# Substitutions in an antibody Fv against a Ramlibacter CsbD-like protein

The target was a CsbD-like domain-containing protein from Ramlibacter.

Target sequence: MDQVQQLQRWGAAHGAARDAERQAALEGGDVRKKLQQQARALREQADRMHAEIYGQIGRRAELRPSA

Starting Fv, with the heavy chain (HC) and light chain (LC) each numbered sequentially: VH: QVQLQESGPGLVKPSETLSLTCTVSGGSISSIFTLWGWIRQPPGKGLEWIGSIPQYGSAYYNPSLKSRVTISVDTSKNQFSLKMNSMTAADTAVYYCARETYIPSPSDYDSIIIIFDYWGQGTLVTVSS VL: QSALTQPPSVSGAPGQRVAISCTGSSANIGGGYYVHWYQQLPRTAPKLLIYGDSQRASGVPDRFSGSQSGTSASLVITGLQPEDEADYFCQSFDYSLNANVFGTGTKVTVL

Predicted complex (target, then binder):
């Protein structure tokens, strides 16, 4: 997977987490608690994806001989 | 145009905690594909990366400093902050905040470059009794 | 020790060429991590000069050029001018330290 695709996948995961966090904030009671659990899981996933990207980005996917 | 400005005390006593804040203007601290970094420079010496934080989640730290550094973001104030515990004379430096940005490589098809493209003016922190 | 080593100083007369080396290792430049260069004029913050080994930042004159080979990188200034007198730092990422690393810095003096 190229680095542009990795960033785009993380961006989508970040957006999903943000949307879930916003939805939970609109609810109360047990619905809010359930939505907060889902939002935390999505946020943790997005955070893990970004951590993997950060260590890899700024590195050529493959060194090429000069053309 | 994005601008960054450091604020905080210029003098810290040995063993105490440094607390600095960077205010971001001309852009949102919540911008996707950016991180917010702290870099320091002892007088007459080179640059040392302290750490960087995305707008959410966990910061990334220089392992040599990680045990005593915390970086945090306050999105409501468009600010991010540095706390560094157990200051010593060796920590006397100019402290810079900077924006760290992902950009597409202009030369390599599927690659991303990460750079520090905007820097604050820096603030001198002196550690002295 | 710094992960990226630069000569402490280089000098040249106006109009001349100077080159600044940045020597790393297989854990950083040799591992495929891009090299960036920053110019720090006296008593100012660093400013991005070259990124992605060889790309000039906006507004940077074409007398500044960068290159990378093996575990090292080079910044070349041709047509040296008095305003080029500054400190220059290379920067990369080191996967063994899991950190951004800056070079030791080079002072360019215009004679």
């Amino acid at each position: 997977m190229d680095q542009v695709q990795q960033l785009q996948r993380w961006g989508a995961a970040h957006g999903a987490a943000r949307d879930a966090e916003r939805q939970a904030a609109l609810e109360g009671g047990d619905v809010r608690k359930k939505l907060q659990q889902q939002a935390r899981a999505l946020r943790e996933q997005a955070d893990r994806m970004h951590a993997e990207i950060y260590g890899q980005i700024g590195r050529r996917a493959e060194l090429r001989p000069s053309a | 145009q994005v601008q960054l400005q450091e604020s905080g005390p210029g003098l810290v006593k040995p063993s105490e905690t440094l607390s600095l804040t960077c205010t971001v203007s001309g852009g949102s601290i919540s911008s996707i594909f950016t991180l917010w970094g702290w870099i320091r420079q002892p007088p007459g010496k080179g640059l040392e990366w302290i750490g960087s934080i995305p707008q959410y989640g966990s910061a990334y730290y220089n392992p040599s400093l990680k045990s005593r550094v915390t970086i945090s973001v306050d999105t409501s104030k468009n600010q991010f902050s540095l706390k560094m515990n157990s200051m010593t004379a060796a920590d006397t430096a100019v402290y810079y905040c900077a924006r760290e940005t992902y950009i597409p490589s202009p030369s390599d098809y599927d690659s991303i470059i990460i750079i520090f493209d905007y820097w604050g003016q820096g603030t001198l922190v002196t550690v002295s009794s | 020790q710094s992960a990226l080593t630069q000569p402490p100083s280089v000098s040249g007369a106006p109009g001349q060429r100077v080159a600044i080396s940045c020597t790393g290792s297989s854990a950083n430049i040799g591992g495929g991590y891009y090299v960036h260069w920053y110019q720090q004029l006296p008593r100012t913050a660093p400013k991005l000069l070259i990124y992605g080994d060889s790309q000039r930042a906006s507004g940077v004159p074409d007398r500044f050029s960068g290159s990378q080979s093996g575990t090292s990188a080079s910044l070349v200034i041709t047509g040296l001018q008095p305003e080029d007198e500054a400190d220059y730092f290379c920067q990369s990422f080191d996967y063994s330290l899991n950190a951004n690393v800056f070079g030791t810095g080079t002072k360019v003096t215009v004679l």

All structures and binding outcomes here were computed predictions, with no affinity measurements behind them.

## The light chain beside target Y54

The first design, LC N100->H in CDR-L3, was predicted to be neutral. Asparagine had hydrogen-bonded to target Y54 and histidine did the same, suggesting that either polar side chain could fill the role. The starting Fv remained the current lead.

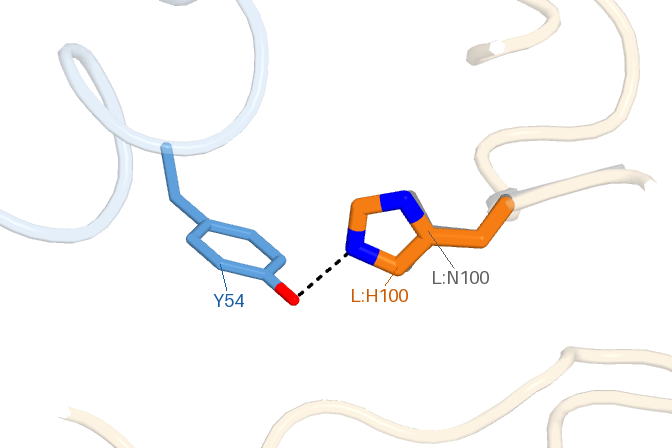
LC N100->H beside target Y54, with the old side chain in gray, the new one in orange and the target in blue. The close-ups each come from a single predicted structure, whose polar contacts are dashed; only those that persist from model to model count as bonds in the text.

## The heavy-chain loops on the target helices

HC Y102->F in CDR-H3 was predicted to diminish binding and was dropped. Both rings rested against target L7 and I57, but phenylalanine lacked the hydroxyl that had hydrogen-bonded to target H50. That bond probably contributed something the ring alone could not supply.

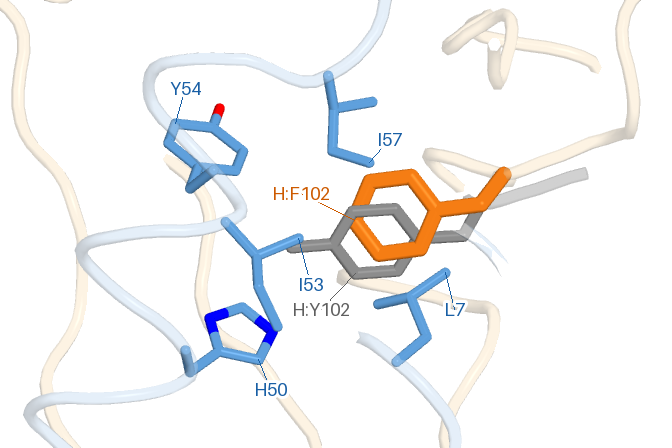
HC Y102->F among target L7, H50, I53, Y54 and I57.

In CDR-H1, HC I32->L was predicted to leave binding about the same. Leucine lay against target W10 and H14 just as isoleucine had, so this aromatic surface seemed indifferent to where the side chain branched. The current lead kept isoleucine.

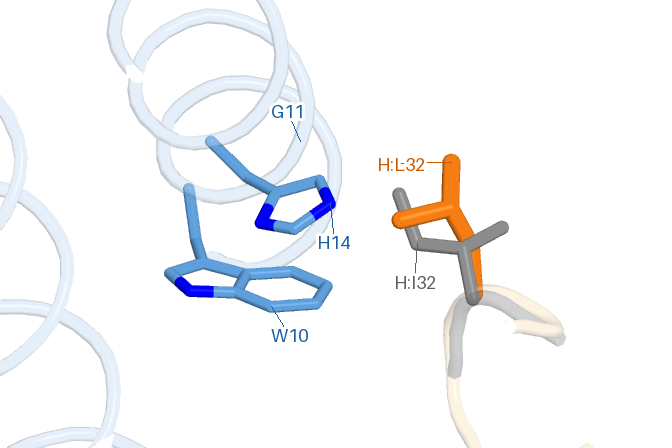
HC I32->L near target W10, G11 and H14.

## Around target H50 and Y54

The next design combined HC S52->H and HC Y60->K in CDR-H2 with LC F93->M in CDR-L3, and was predicted to be deleterious. All three new side chains touched target Y54. However, lysine gave up tyrosine's hydrogen bonds to target H50 and the target A51 backbone, and HC E100 lost its bond to target Y54. These losses plausibly outweighed the new contacts, although no single substitution could be blamed. None was kept.

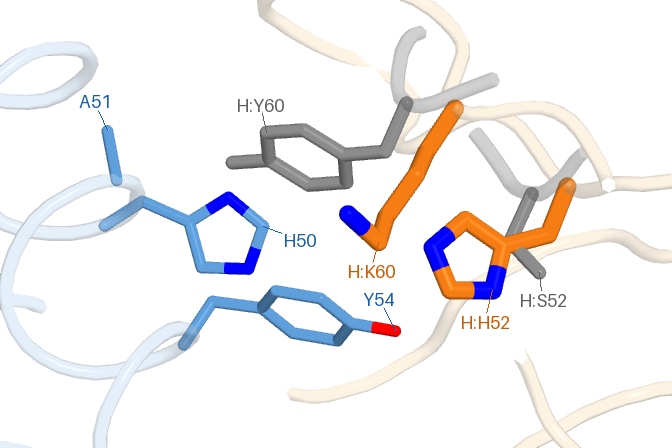
HC Y60->K and HC S52->H with target H50, A51 and Y54.

Made together in CDR-H2, HC S52->I, HC P54->H and HC Y56->F were predicted to diminish binding. Isoleucine reached target Y54, histidine met target W10 instead of H50, and phenylalanine stayed against target H14 while its backbone bonded to target R43. Nearby, HC F33 lost contact with target W10, and HC L35 with target H50. The combination may have unsettled how the loops sat on the helices, and it was discarded.

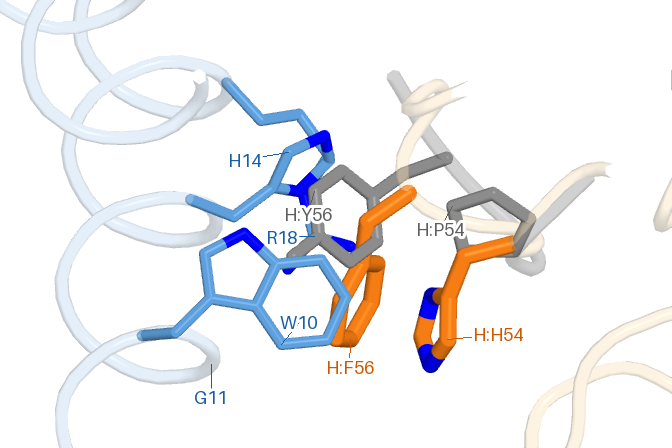
HC Y56->F and HC P54->H near target W10, G11, H14 and R18, with the old binder laid onto the new pose.

## Target H14 and the loop around target G58

A design carrying HC I32->H, HC I112->M in CDR-H3 and LC Y34->S in CDR-L1 was predicted to be neutral. Histidine made no lasting contact where isoleucine had touched target W10 and H14. Methionine preserved the contacts of HC I112 with target Q3, V4, L7 and I57. Serine lost tyrosine's packing against target G58 and R60 but added a hydrogen bond to the target G58 backbone. Gains and losses may have cancelled, and the current lead stood.

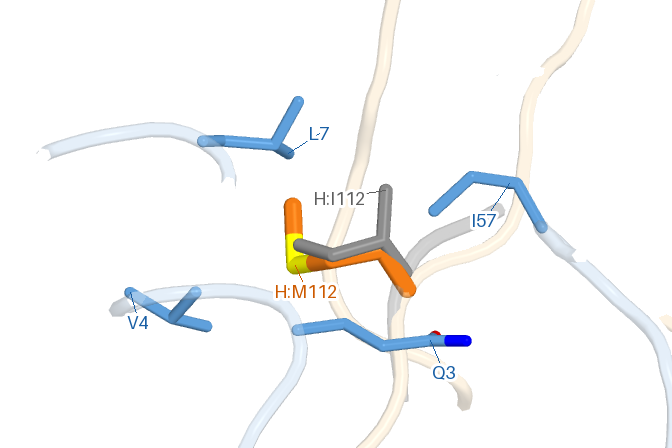
HC I112->M among target Q3, V4, L7 and I57.

## The space beside target Y54 and G55

On its own, HC S52->M was predicted to be deleterious and was set aside. Serine had only grazed target Y54. Methionine pressed against it, but HC L35 lost contact with target H50 and Y54, and HC Y60 no longer rested against target A51. Every design with a larger residue at HC 52 had separated HC L35 from target H50, suggesting that bulk here crowded out useful neighbors.

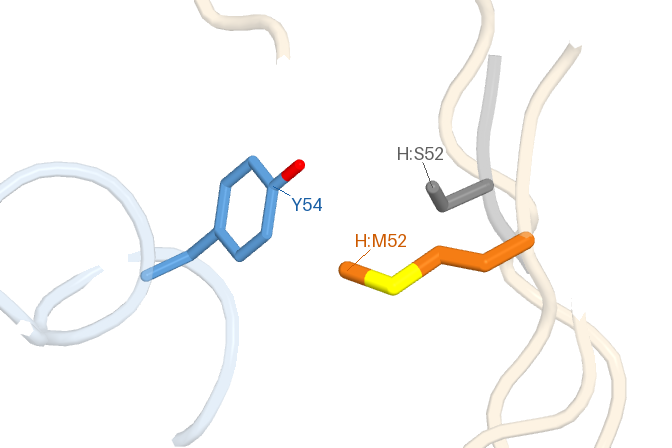
HC S52->M beside target Y54.

LC F93->T was predicted to have little effect on binding. The phenyl ring had covered target G55, whereas threonine merely brushed target I57. That aromatic contact appeared dispensable, but removing it offered no advantage, so the current lead was unchanged.

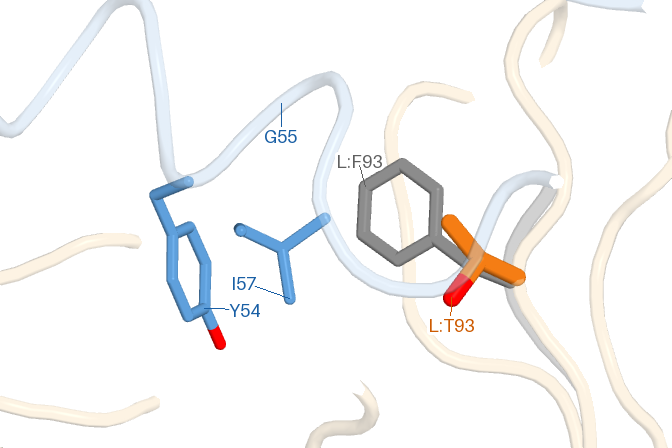
LC F93->T near target Y54, G55 and I57.

## Between target W10 and H50

HC P54->L was predicted to boost binding, and this design became the current lead. Proline had touched only target H50, while leucine spanned both H50 and W10 of the target. Its longer nonpolar side chain probably helped by bridging these rings, unlike the earlier histidine, which had traded one for the other.

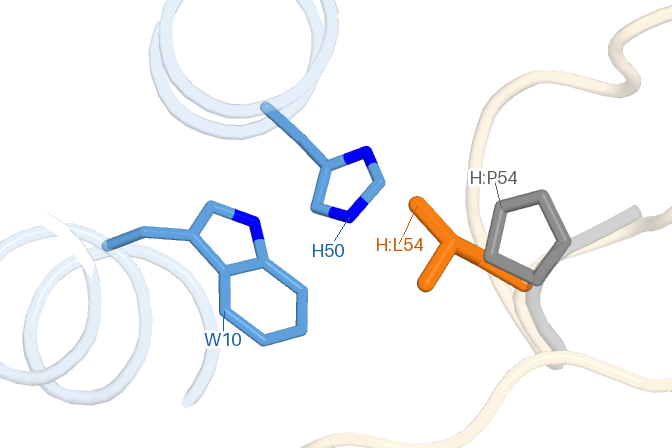
HC P54->L with target W10 and H50.

At the same position, HC L54->D was predicted to diminish binding severely. The complex could not be modelled reliably, so there were no new contacts to compare. A reasonable inference was that the short, charged aspartate forfeited leucine's bridge and was costly to bury away from water. Leucine stayed.

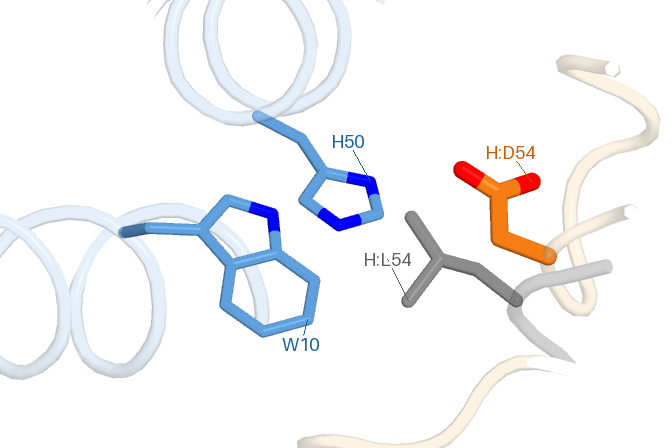
HC L54->D with target W10 and H50.

## CDR-H3 at the target's N-terminus

HC D110->G was predicted to be beneficial and was carried into the current lead. Aspartate had sat against target D2, placing negative charges close together. Glycine removed that pairing, kept the main-chain hydrogen bond with target Q3 and added another with target V4. HC S111 also gained a bond to the target R59 backbone. Relief of repulsion and better backbone pairing were both plausible causes.

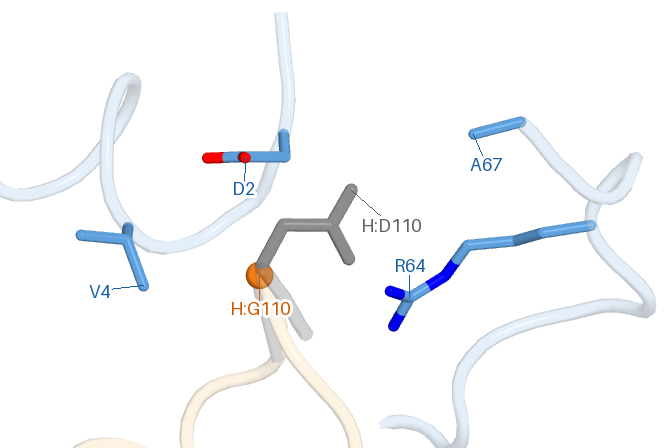
HC D110->G near target D2, V4, R64 and A67.

## Along the target's Y54 to R60 loop

Together, HC I114->V in CDR-H3, LC V35->L in CDR-L1 and LC N98->K in CDR-L3 were predicted to boost binding, and all three joined the current lead. The local contacts did not explain the gain. HC V114 still touched target I57 but no longer G58, LC L35 only skimmed target R60 as valine had, and LC K98 lost asparagine's faint contacts with target Y54 and G55. Farther away, hydrogen bonds formed from HC Q55 to target H14 and from HC Y56 to target W10. The fit may have shifted, but no substitution could be credited individually.

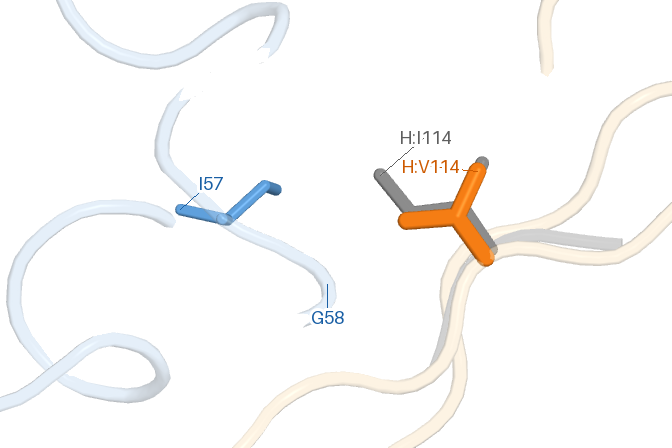
HC I114->V beside target I57 and G58.

## CDR-H3 around target V4 and L7

HC G110->I was predicted to be neutral, so glycine stayed. Isoleucine retained the main-chain bonds with target Q3 and V4 and added contact with target D2 and A61, while some CDR-H1 and CDR-H2 contacts lapsed. Because a bulky residue did as well as glycine, the earlier gain probably owed more to removing aspartate than to glycine's size or flexibility.

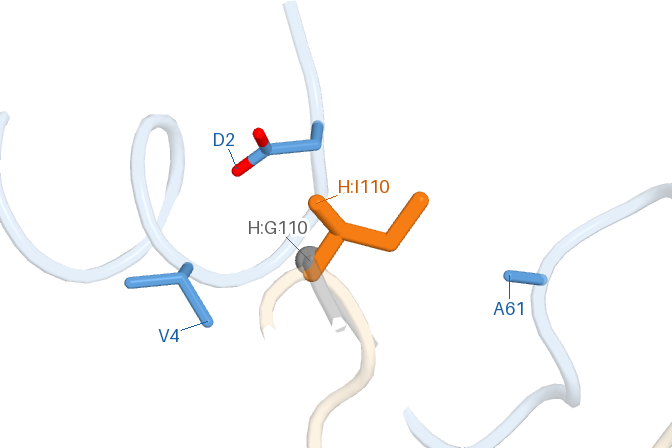
HC G110->I near target D2, V4 and A61.

Two residues along, HC I112->F was predicted to be strongly deleterious and was rejected. Phenylalanine kept the backbone bonds to target Q3 and G58 and still touched target Q3, V4 and L7, but it lost target I57. HC I32 also came away from target G11 and H14. Flexible methionine had preserved the local contacts in an earlier combination, suggesting that the rigid ring was a poor shape for this hydrophobic site.

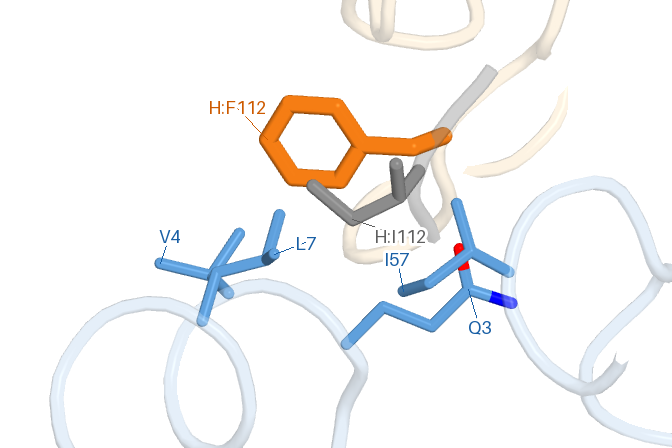
HC I112->F among target Q3, V4, L7 and I57.

HC Y102->W was predicted to diminish binding, leaving the current lead in place. Tryptophan kept contact with target L7, H50 and I57 and extended to target I53 and Y54, yet lost the hydrogen bond to target H50. HC I32 and HC Q55 also lost interactions with target H14. As with phenylalanine, the missing hydroxyl was a likely cause, and extra surface did not compensate.

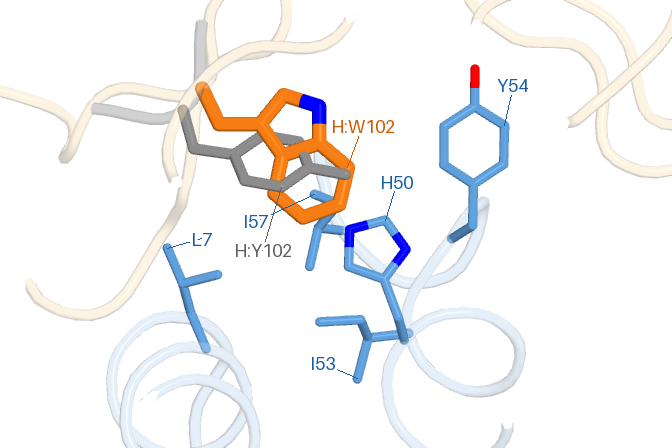
HC Y102->W among target L7, H50, I53, Y54 and I57.

## The whole interface

The best design overall carried HC P54->L, HC D110->G, HC I114->V, LC V35->L and LC N98->K. Together they were predicted to boost binding greatly over the starting Fv.

Final sequence: VH: QVQLQESGPGLVKPSETLSLTCTVSGGSISSIFTLWGWIRQPPGKGLEWIGSILQYGSAYYNPSLKSRVTISVDTSKNQFSLKMNSMTAADTAVYYCARETYIPSPSDYGSIIVIFDYWGQGTLVTVSS VL: QSALTQPPSVSGAPGQRVAISCTGSSANIGGGYYLHWYQQLPRTAPKLLIYGDSQRASGVPDRFSGSQSGTSASLVITGLQPEDEADYFCQSFDYSLKANVFGTGTKVTVL

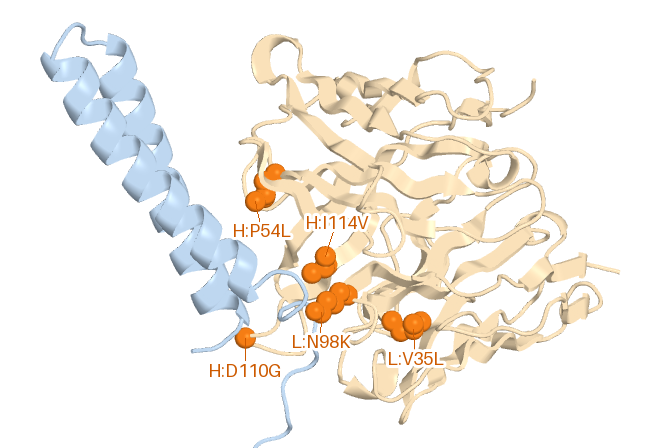
The final complex, with the target in pale blue, the binder in pale orange and side chains that differ from the start as orange spheres.

On the target helices, the predictions favored leucine at HC 54 to span target W10 and H50, and tyrosine at HC 102 to combine nonpolar contact with a bond to target H50. At the target's N-terminus, they favored an uncharged residue at HC 110 and a nonaromatic hydrophobic side chain at HC 112 that could reach target V4, L7 and I57.

The modelled interface also retained polar links from HC Y60 to target H50, from HC E100 and LC N100 to target Y54, and a salt bridge from LC D53 to target R60, although no design removed any of these alone. HC 32, LC 93 and LC 100 tolerated the single substitutions tried.

The predictions disfavored aspartate at HC 54 or HC 110, added bulk at HC 52, phenylalanine at HC 112 and loss of the HC Y102 hydroxyl. Overall, they favored side chains that fitted without displacing their neighbors over those that simply touched more of the target.